# Tuning a minibinder against a response regulator

The starting design is a 64-residue minibinder that lays two helices against its target, a response regulator from Gammaproteobacteria.

Target sequence: MATLLLADDDAIVRYALALLLRSNGYHVLEAPSNDAALALVKENPDAIITDVNMPGMTALEILEELKKTNPDIGIIALSGGAMHQRPGLAESFAETGAANRVLQKPIRNEVLLQEVEAVLSGD

Starting binder sequence: MKKLTEKEKREKIKKLKKKYIEFLSFAEEQLEAHPKDPKYRKKVIDKVVNRVEDYEKKIKEILQ

Predicted starting complex, target first:
């Protein structure tokens, strides 16, 4: 059973995605903030799904910490609307290769499940 | 086309979130009441997921 870390500060989106993932056989650790996500990284999740637009420490900081301890972990970044995007985030992901996948919200559920399978298989 | 102020956007988002939180609470109750009915559980889960896609669309429209 794969363990997924789901980081999103929108409780509605986080609940629905966690429900989808759990119903598909995954164990899900939910993080409503970047600080909670960093605490849960210590549980050694098999993959991480993170909203790059959460306030505070950025998804890049989370990914940098993960790369130090588990460089092969699967990482899926969720990108919000234009108002929530921070300048330089896309450039940072491209430069570091920090996320295996980047998905634009609103996320199609079948696409999310396909991408999770891909990152867990090492794609 | 009328552009919303930042205050109007926040108010619309707040109302939308309240509506969907109430829907999610109902869905959770249905899942808890039917732990061993996979067809019904799938129906509820599909409905939750489809409603959240609509919620994300509406958020994006408000923020434009």
């Amino acid at each position: 059973m794969a363990t997924l870390l789901l980081a999103d500060d929108d409780a509605i989106v986080r609940y629905a995605l966690a429900l989808l993932l759990r119903s598909n056989g995954y164990h899900v650790l939910e993080a409503p903030s970047n600080d909670a996500a960093l605490a849960l990284v210590k549980e050694n999740p098999d993959a991480i799904i993170t909203d790059v637009n959460m306030p505070g420490m950025t998804a890049l900081e989370i990914l940098e910490e993960l790369k130090k301890t588990n460089p092969d972990i699967g990482i899926i970044a969720l990108s919000g609307g234009a108002m929530h995007q921070r300048p330089g985030l896309a450039e940072s992901f491209a430069e570091t290769g920090a996320a295996n996948r980047v998905l634009q919200k609103p996320i199609r559920n079948e696409v999310l499940l396909q991408e999770v399978e891909a990152v867990l298989s090492g794609d | 086309m009328k552009k919303l102020t930042e205050k109007e956007k926040r108010e619309k988002i707040k109302k939308l979130k309240k509506k969907y939180i109430e829907f999610l609470s109902f869905a959770e109750e249905q899942l808890e009441a039917h732990p061993k009915d996979p067809k019904y559980r799938k129906k509820v889960i599909d409905k939750v997921v489809n409603r959240v896609e609509d919620y994300e669309k509406k958020i994006k429209e408000i923020l434009q």

The binder's first helix rests mainly on the target's Ile12, reaching Tyr15 and Leu19 too. Its second helix covers a largely nonpolar patch that includes target Val13, Ala16, Leu19 and Leu20, and extends to loop residues Asp10, Met83 and Pro106.

All complexes here are computer models, and the outcomes are predictions drawn from them, not measurements. Each step mutates the best binder so far, called the reference.

## Step 1: E53A

Q: Is it correct to say that the E53A variant outperforms the starting design?

A: Yes, it is predicted to bind far better, and it becomes the reference. Binder Glu53, on the second helix, only grazes the target from Pro106 to Asn109, and alanine makes no steady contact. The gain may come from removing a charge that sits near the interface without a good partner.

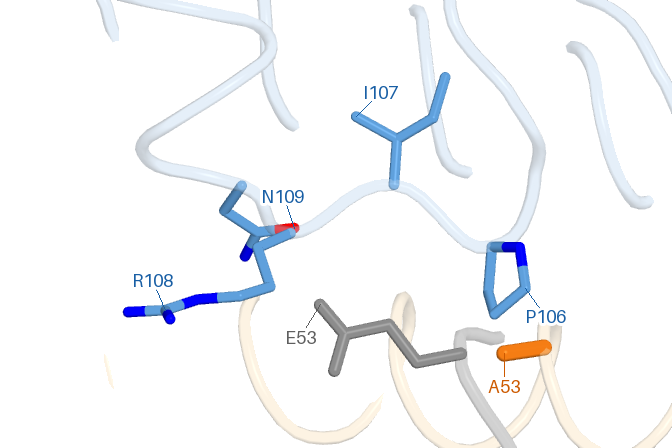
E53A beside target Pro106, Ile107, Arg108 and Asn109, with the old side chain gray, the new one orange and target residues blue. Here and below, any dashes link polar atoms that lie close in one sampled model; the text follows the consensus of the predictions, so the two can differ.

## Step 2: Y20N and E28F

Q: Should I worry that Y20N with E28F might wreck binding?

A: Yes, predicted binding is far worse, and the reference stays. On the binder's first helix, Tyr20 packs against target Ile12, while Glu28 brushes target Tyr15. The variant has no reliable pose. Losing the aromatic cover on Ile12 is a plausible cause, but either mutation could be responsible.

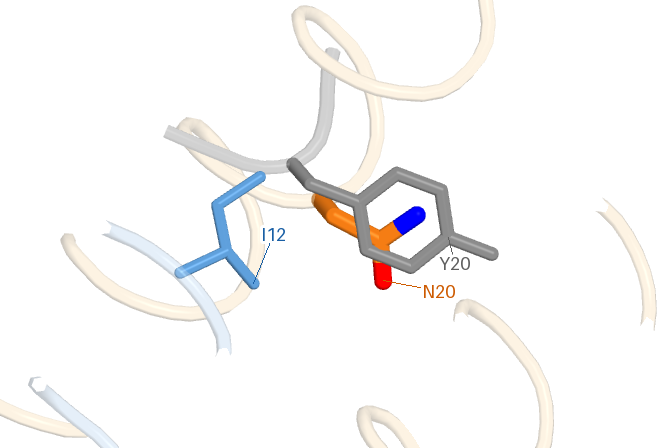
Y20N near target Ile12.

## Step 3: E28K

Q: Is the binder any worse after E28K?

A: No, it is expected to bind about the same, so the reference is unchanged. Lysine, like glutamate, only skims target Tyr15. Charge seems to matter little at this position.

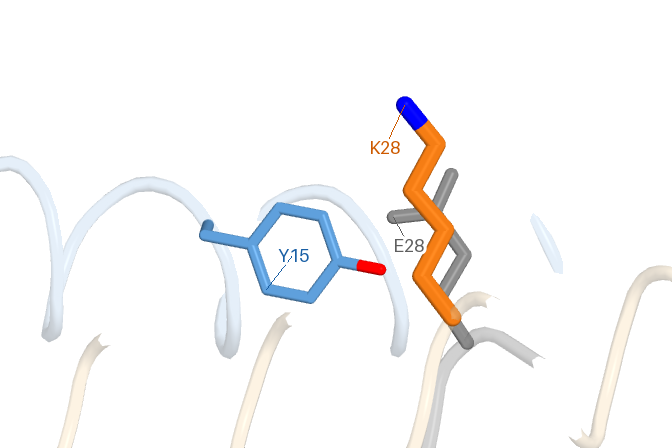
E28K near target Tyr15.

## Step 4: Q30L and V49G

Q: Does the variant with Q30L and V49G outperform the reference?

A: Yes, predicted binding improves, and both mutations carry forward. Binder position 30 has no steady target contact before or after. On the second helix, Val49 packs against target Asn109, which glycine hardly reaches.

The first helix gains contacts, with binder Ile21, Leu24 and Glu28 meeting target Tyr15, Ala16 and Leu19, respectively. Binder Leu31 and Val48 lose their packing on Leu19, and binder Asp46 loses a hydrogen bond to Asn109. Removing bulk may let the helices resettle, though neither mutation is tested alone.

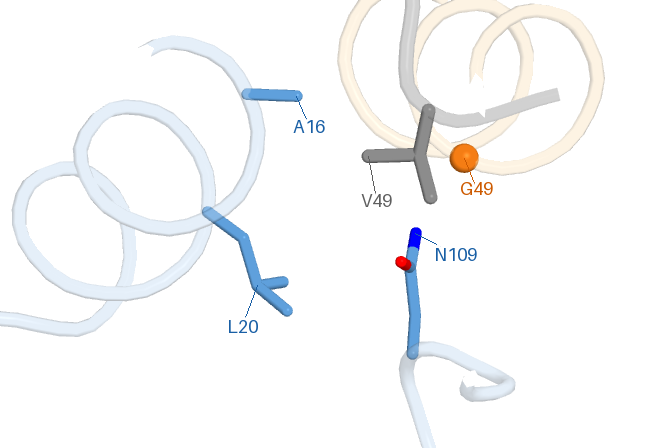
V49G with target Ala16, Leu20 and Asn109.

## Step 5: L31M and E56D

Q: Is there reason to fear for binding with L31M and E56D?

A: Yes, binding is predicted to worsen, and the pair is dropped. Leucine and methionine at binder position 31 both graze target Leu19 and Ser23. Binder Glu56 packs against target Val13, Lys105 and Pro106, whereas aspartate, one carbon shorter, keeps only Pro106. That lost reach is the likelier explanation.

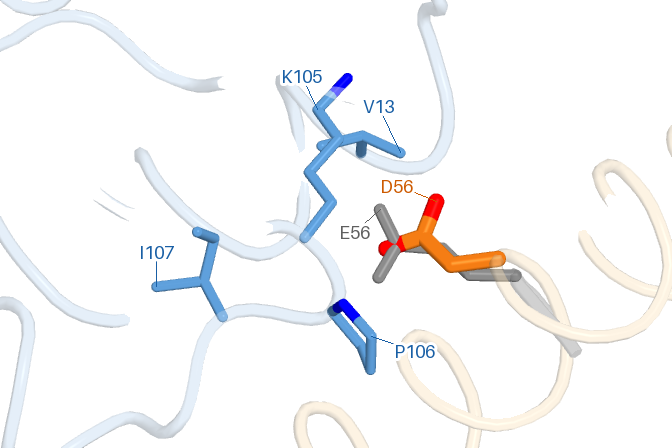
E56D with target Val13, Lys105, Pro106 and Ile107.

## Step 6: D46S and Y55F

Q: Is this a worse binder after D46S and Y55F?

A: Yes, far worse in the prediction, so the reference holds. Serine removes the binder's Asp46 charge from beside target Glu110, which should ease repulsion. Binder Tyr55, however, packs on target Asp10, Ile12 and Val13 and hydrogen-bonds to Asp10, and phenylalanine lacks its hydroxyl. That bond may be important, but the paired variant yields no dependable pose to check.

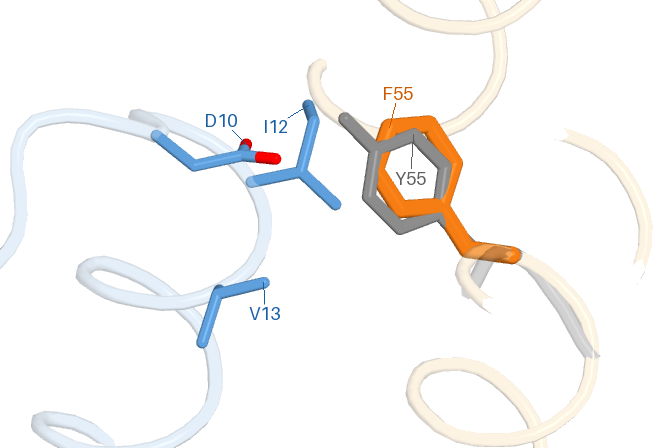
Y55F laid onto the earlier design's pose, with target Asp10, Ile12 and Val13.

## Step 7: E56A

Q: Would it be correct to say that E56A outperforms the reference?

A: No, it is predicted to underperform by a wide margin and is discarded. Alanine gives up all of binder Glu56's packing on target Val13, Lys105 and Pro106. Nearby, binder Ala53 loses touch with Pro106, and binder Tyr55 with Val13. This single mutation suggests that a long side chain at position 56 holds the helix against the target loop.

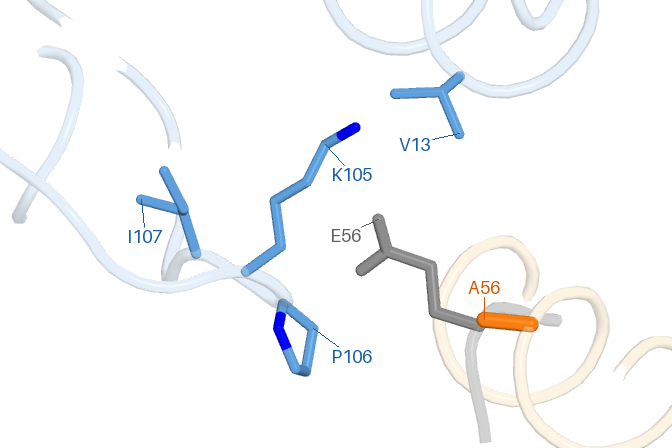
E56A with target Val13, Lys105, Pro106 and Ile107.

## Step 8: L24E and R41L

Q: Might L24E with R41L ruin binding?

A: Yes, the predicted loss is large, and neither is kept. Binder Leu24 sits against target Ile12, Tyr15 and Ala16, while binder Arg41 just reaches target Ser23. No trustworthy pose emerges. A carboxylate would be costly to bury on Leu24's nonpolar patch, although R41L may contribute.

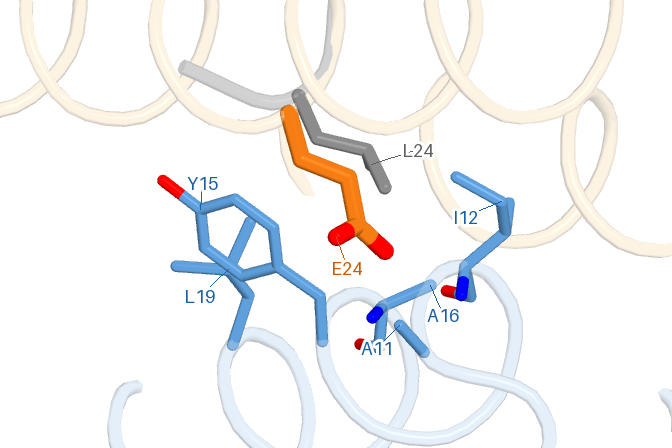
L24E laid onto the earlier design's pose, with target Ile12, Tyr15, Ala16 and Leu19.

## Step 9: Y55N and E56A

Q: Do Y55N and E56A leave the binder worse than the reference?

A: Yes, computed binding is far worse, and the reference stands. The pair removes the binder's ring from target Asp10, Ile12 and Val13, along with its reach to target Lys105 and Pro106. The pose becomes uncertain. Since E56A alone already causes a large drop, this says little about Asn55.

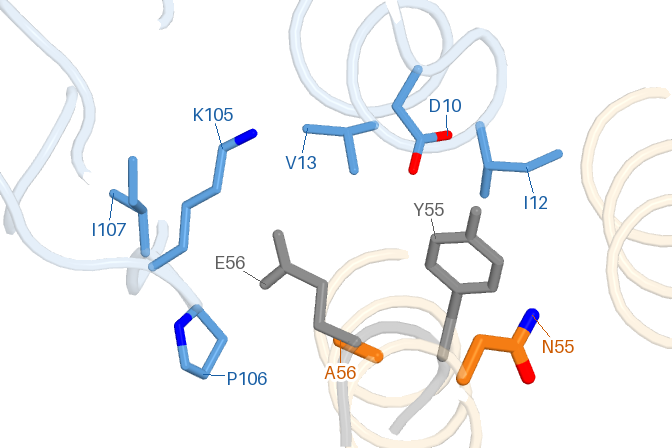
Y55N and E56A laid onto the earlier design's pose, with target Asp10, Ile12, Val13, Lys105 and Pro106.

## Step 10: I45V and E56Q

Q: Is it fair to say that I45V with E56Q outperforms the reference?

A: Yes, it is predicted to bind better and becomes the new reference. Binder Gln56 keeps glutamate's length and packing, and adds a hydrogen bond to the backbone of target Ile107. Its amide can donate such a bond, which a carboxylate cannot.

Binder Val45 retains isoleucine's contacts with target Leu19 and Leu20, but loses Ser23 and a backbone hydrogen bond to Asn109. Binder Leu31 and Val48 regain target Leu19, and Val52 gains target Ile12, while the first helix gives up some packing on Tyr15 and Ala16. The new bond is an appealing explanation, but the credit belongs to the pair.

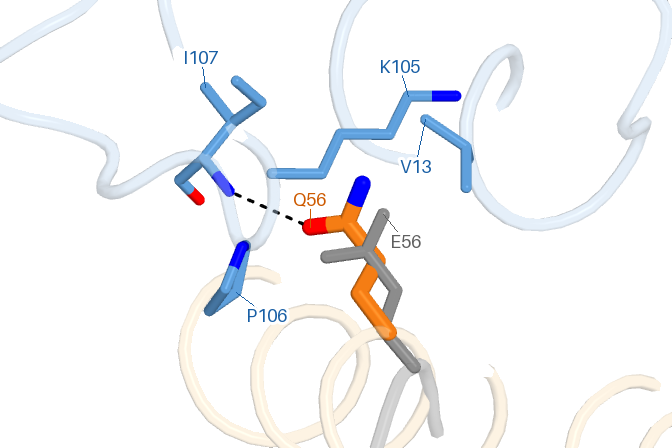
E56Q with target Val13, Lys105, Pro106 and Ile107.

## Step 11: L24F and L31D

Q: Should I be concerned about L24F with L31D?

A: Yes, binding is predicted to fall sharply, so both are set aside. Binder Phe24 still packs on target Ile12 and Tyr15, but binder Asp31 abandons leucine's contact with target Leu19. Binder Glu28 also loses its hydrogen bond to Tyr15. New contacts with target Met83, Ser23 and Asn109 do not compensate. Either the bulkier ring or the charge near Leu19 could be at fault.

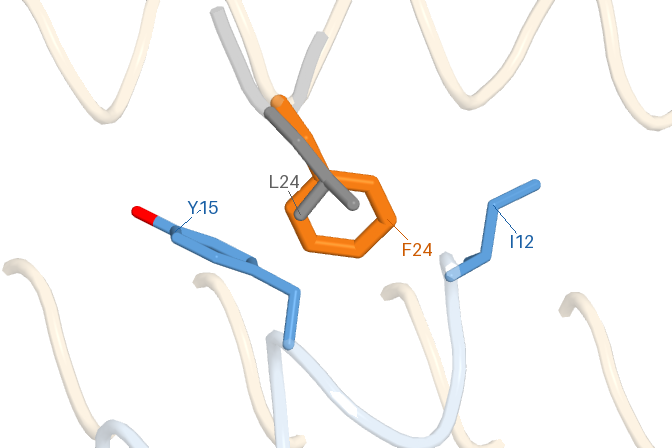
L24F with target Ile12 and Tyr15.

## Step 12: E6D and L24E

Q: Does the binder fare worse after E6D and L24E?

A: Yes, predicted binding is worse, and the reference remains. Binder Asp6 packs on target Met83, which glutamate only grazes. Binder Glu24 keeps target Tyr15 but loses Ile12, as does binder Val52. Added contacts with target Tyr15 and Ser23 fall short. Both variants carrying L24E do poorly, which suggests that Ile12 prefers nonpolar cover.

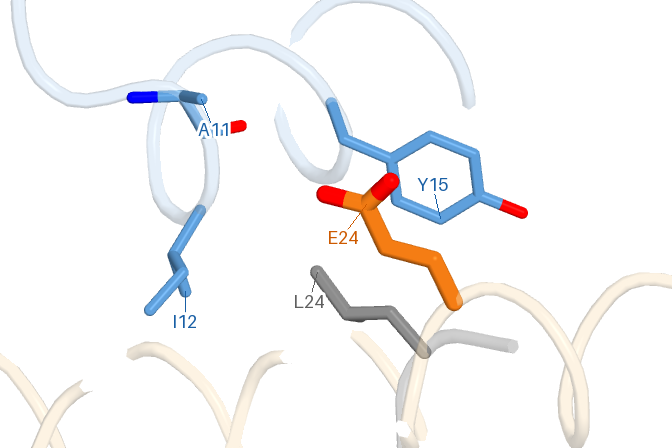
L24E with target Ala11, Ile12 and Tyr15.

## Step 13: E28R and V45A

Q: Is it correct that E28R with V45A outperforms the reference?

A: No, predicted performance is on par, and neither is adopted. Binder Arg28 loses glutamate's hydrogen bond to target Tyr15, and binder Ala45 keeps target Leu19 but not Leu20. Binder Lys42 picks up target Ser23, and binder Asp46 gains a backbone hydrogen bond to target Asn109, perhaps offsetting those losses.

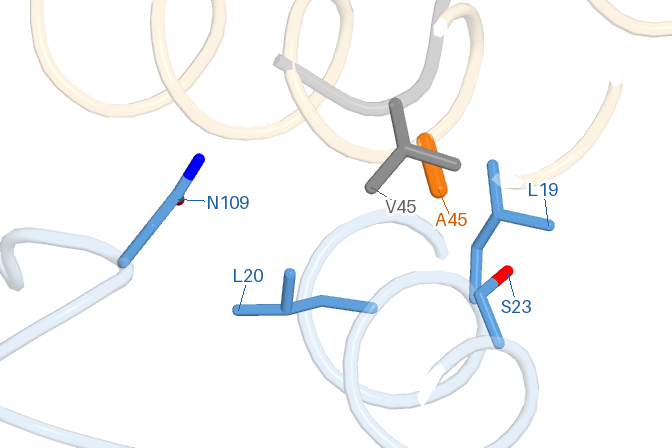
V45A with target Leu19, Leu20, Ser23 and Asn109.

## Step 14: V48A and A53V

Q: Should I worry about what V48A and A53V do to binding?

A: Yes, it is expected to weaken, so the reference stays. Binder Ala48 loses valine's packing on target Ala16 and Leu19, while binder Val53 now packs against target Pro106. The first helix gains contacts with target Tyr15 and Ala16, but binder Val45, Val52 and Gln56 lose target Leu19, Ile12 and Lys105, respectively. The second helix may sit less snugly, through a gap at 48, crowding at 53, or both.

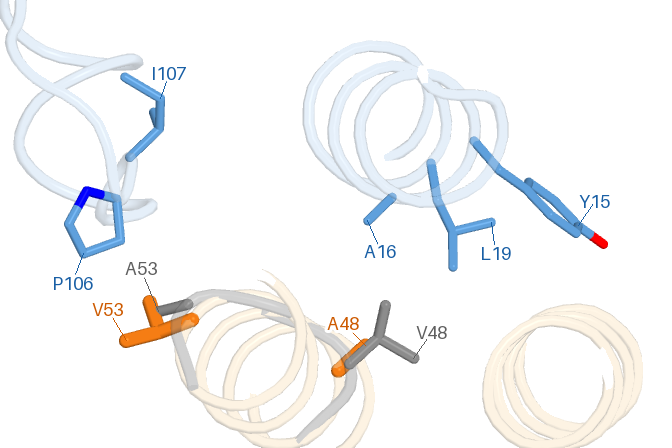
V48A and A53V with target Ala16, Leu19, Pro106 and Ile107.

## Step 15: A53E and Q56E

Q: Is the binder worse off after A53E and Q56E?

A: Yes, it is predicted to bind far worse, and both reversions are rejected. Binder Glu53 packs on target Pro106. Binder Glu56 keeps its packing but loses the hydrogen bond to target Ile107, and binder Leu63 slips off target Gly81. Together with step 1, this suggests that extra contact cannot pay for a carboxylate at position 53.

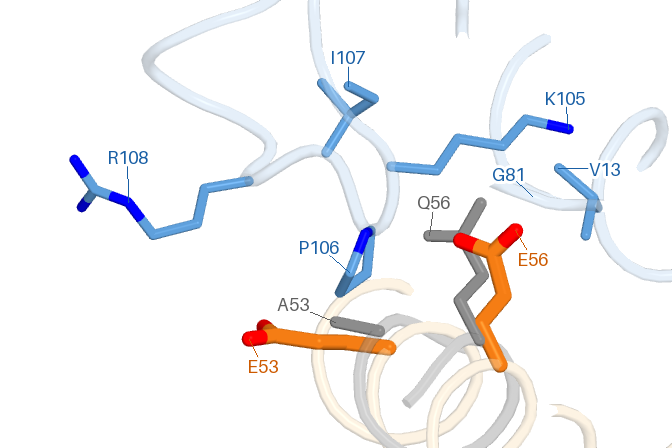
A53E and Q56E with target Val13, Lys105, Pro106, Ile107 and Arg108.

## Step 16: I21T and E28D

Q: Can we say that I21T with E28D outperforms the reference?

A: No, the two are level in the prediction, and the reference is retained. Binder Thr21 has only a light touch on target Ile12, where isoleucine packs against it. Binder Asp28 preserves the hydrogen bond to target Tyr15. Other binder residues around Ile12 may make up for the smaller side chain.

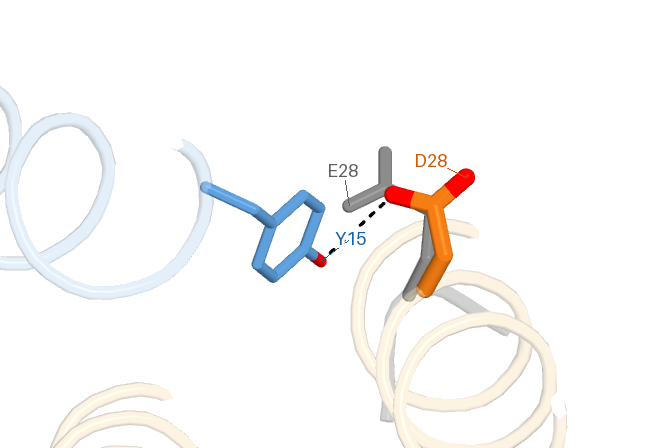
E28D with target Tyr15.

## Step 17: V44I

Q: Could V44I spoil binding?

A: No, it seems to leave predicted binding alone, and it is not carried forward. Neither side chain at this second-helix position makes steady contact with the target, so the extra carbon has little to act on.

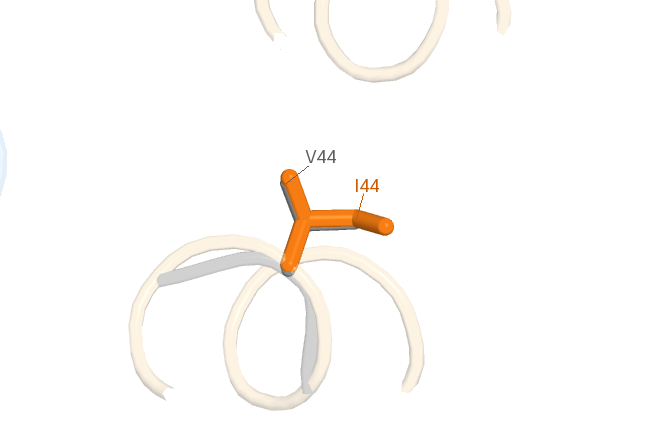
V44I, with no target residue close enough to be drawn.

## The final design

The best design is the reference from step 10, carrying Q30L, I45V, V49G, E53A and E56Q. It is predicted to bind far better than the start, with a confidently modelled interface.

Final binder sequence: MKKLTEKEKREKIKKLKKKYIEFLSFAEELLEAHPKDPKYRKKVVDKVGNRVADYQKKIKEILQ

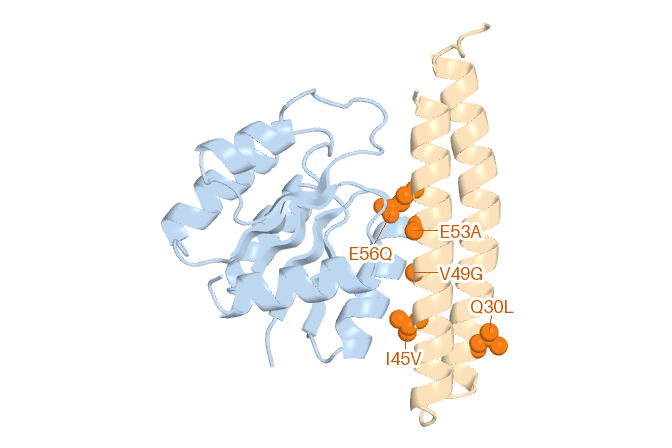
The whole final complex, with the target pale blue, the binder pale orange and side chains that differ from the start as orange spheres.

## What this target wants

The predictions favor nonpolar cover over target Ile12, Val13, Ala16 and Leu19, supplied chiefly by binder Tyr20, Leu24, Leu31, Val48 and Val52. They also favor two polar anchors on the binder: Tyr55, which hydrogen-bonds to target Asp10, and Gln56, long enough to pack on target Lys105 and Pro106 and bond to the Ile107 backbone. Binder Ile59 and Leu63 extend the interface over the target loop from Gly81 to Met83.

Small residues appear to suit binder positions 49 and 53, while positions 21, 28, 44 and 45 tolerate some variation. The clearest things to avoid are glutamate at 53 and alanine at 56. With less certainty, because the mutations come in pairs, the predictions also argue against acids at 24 and 31, shortening 48 or 56, and replacing either Tyr20 or Tyr55.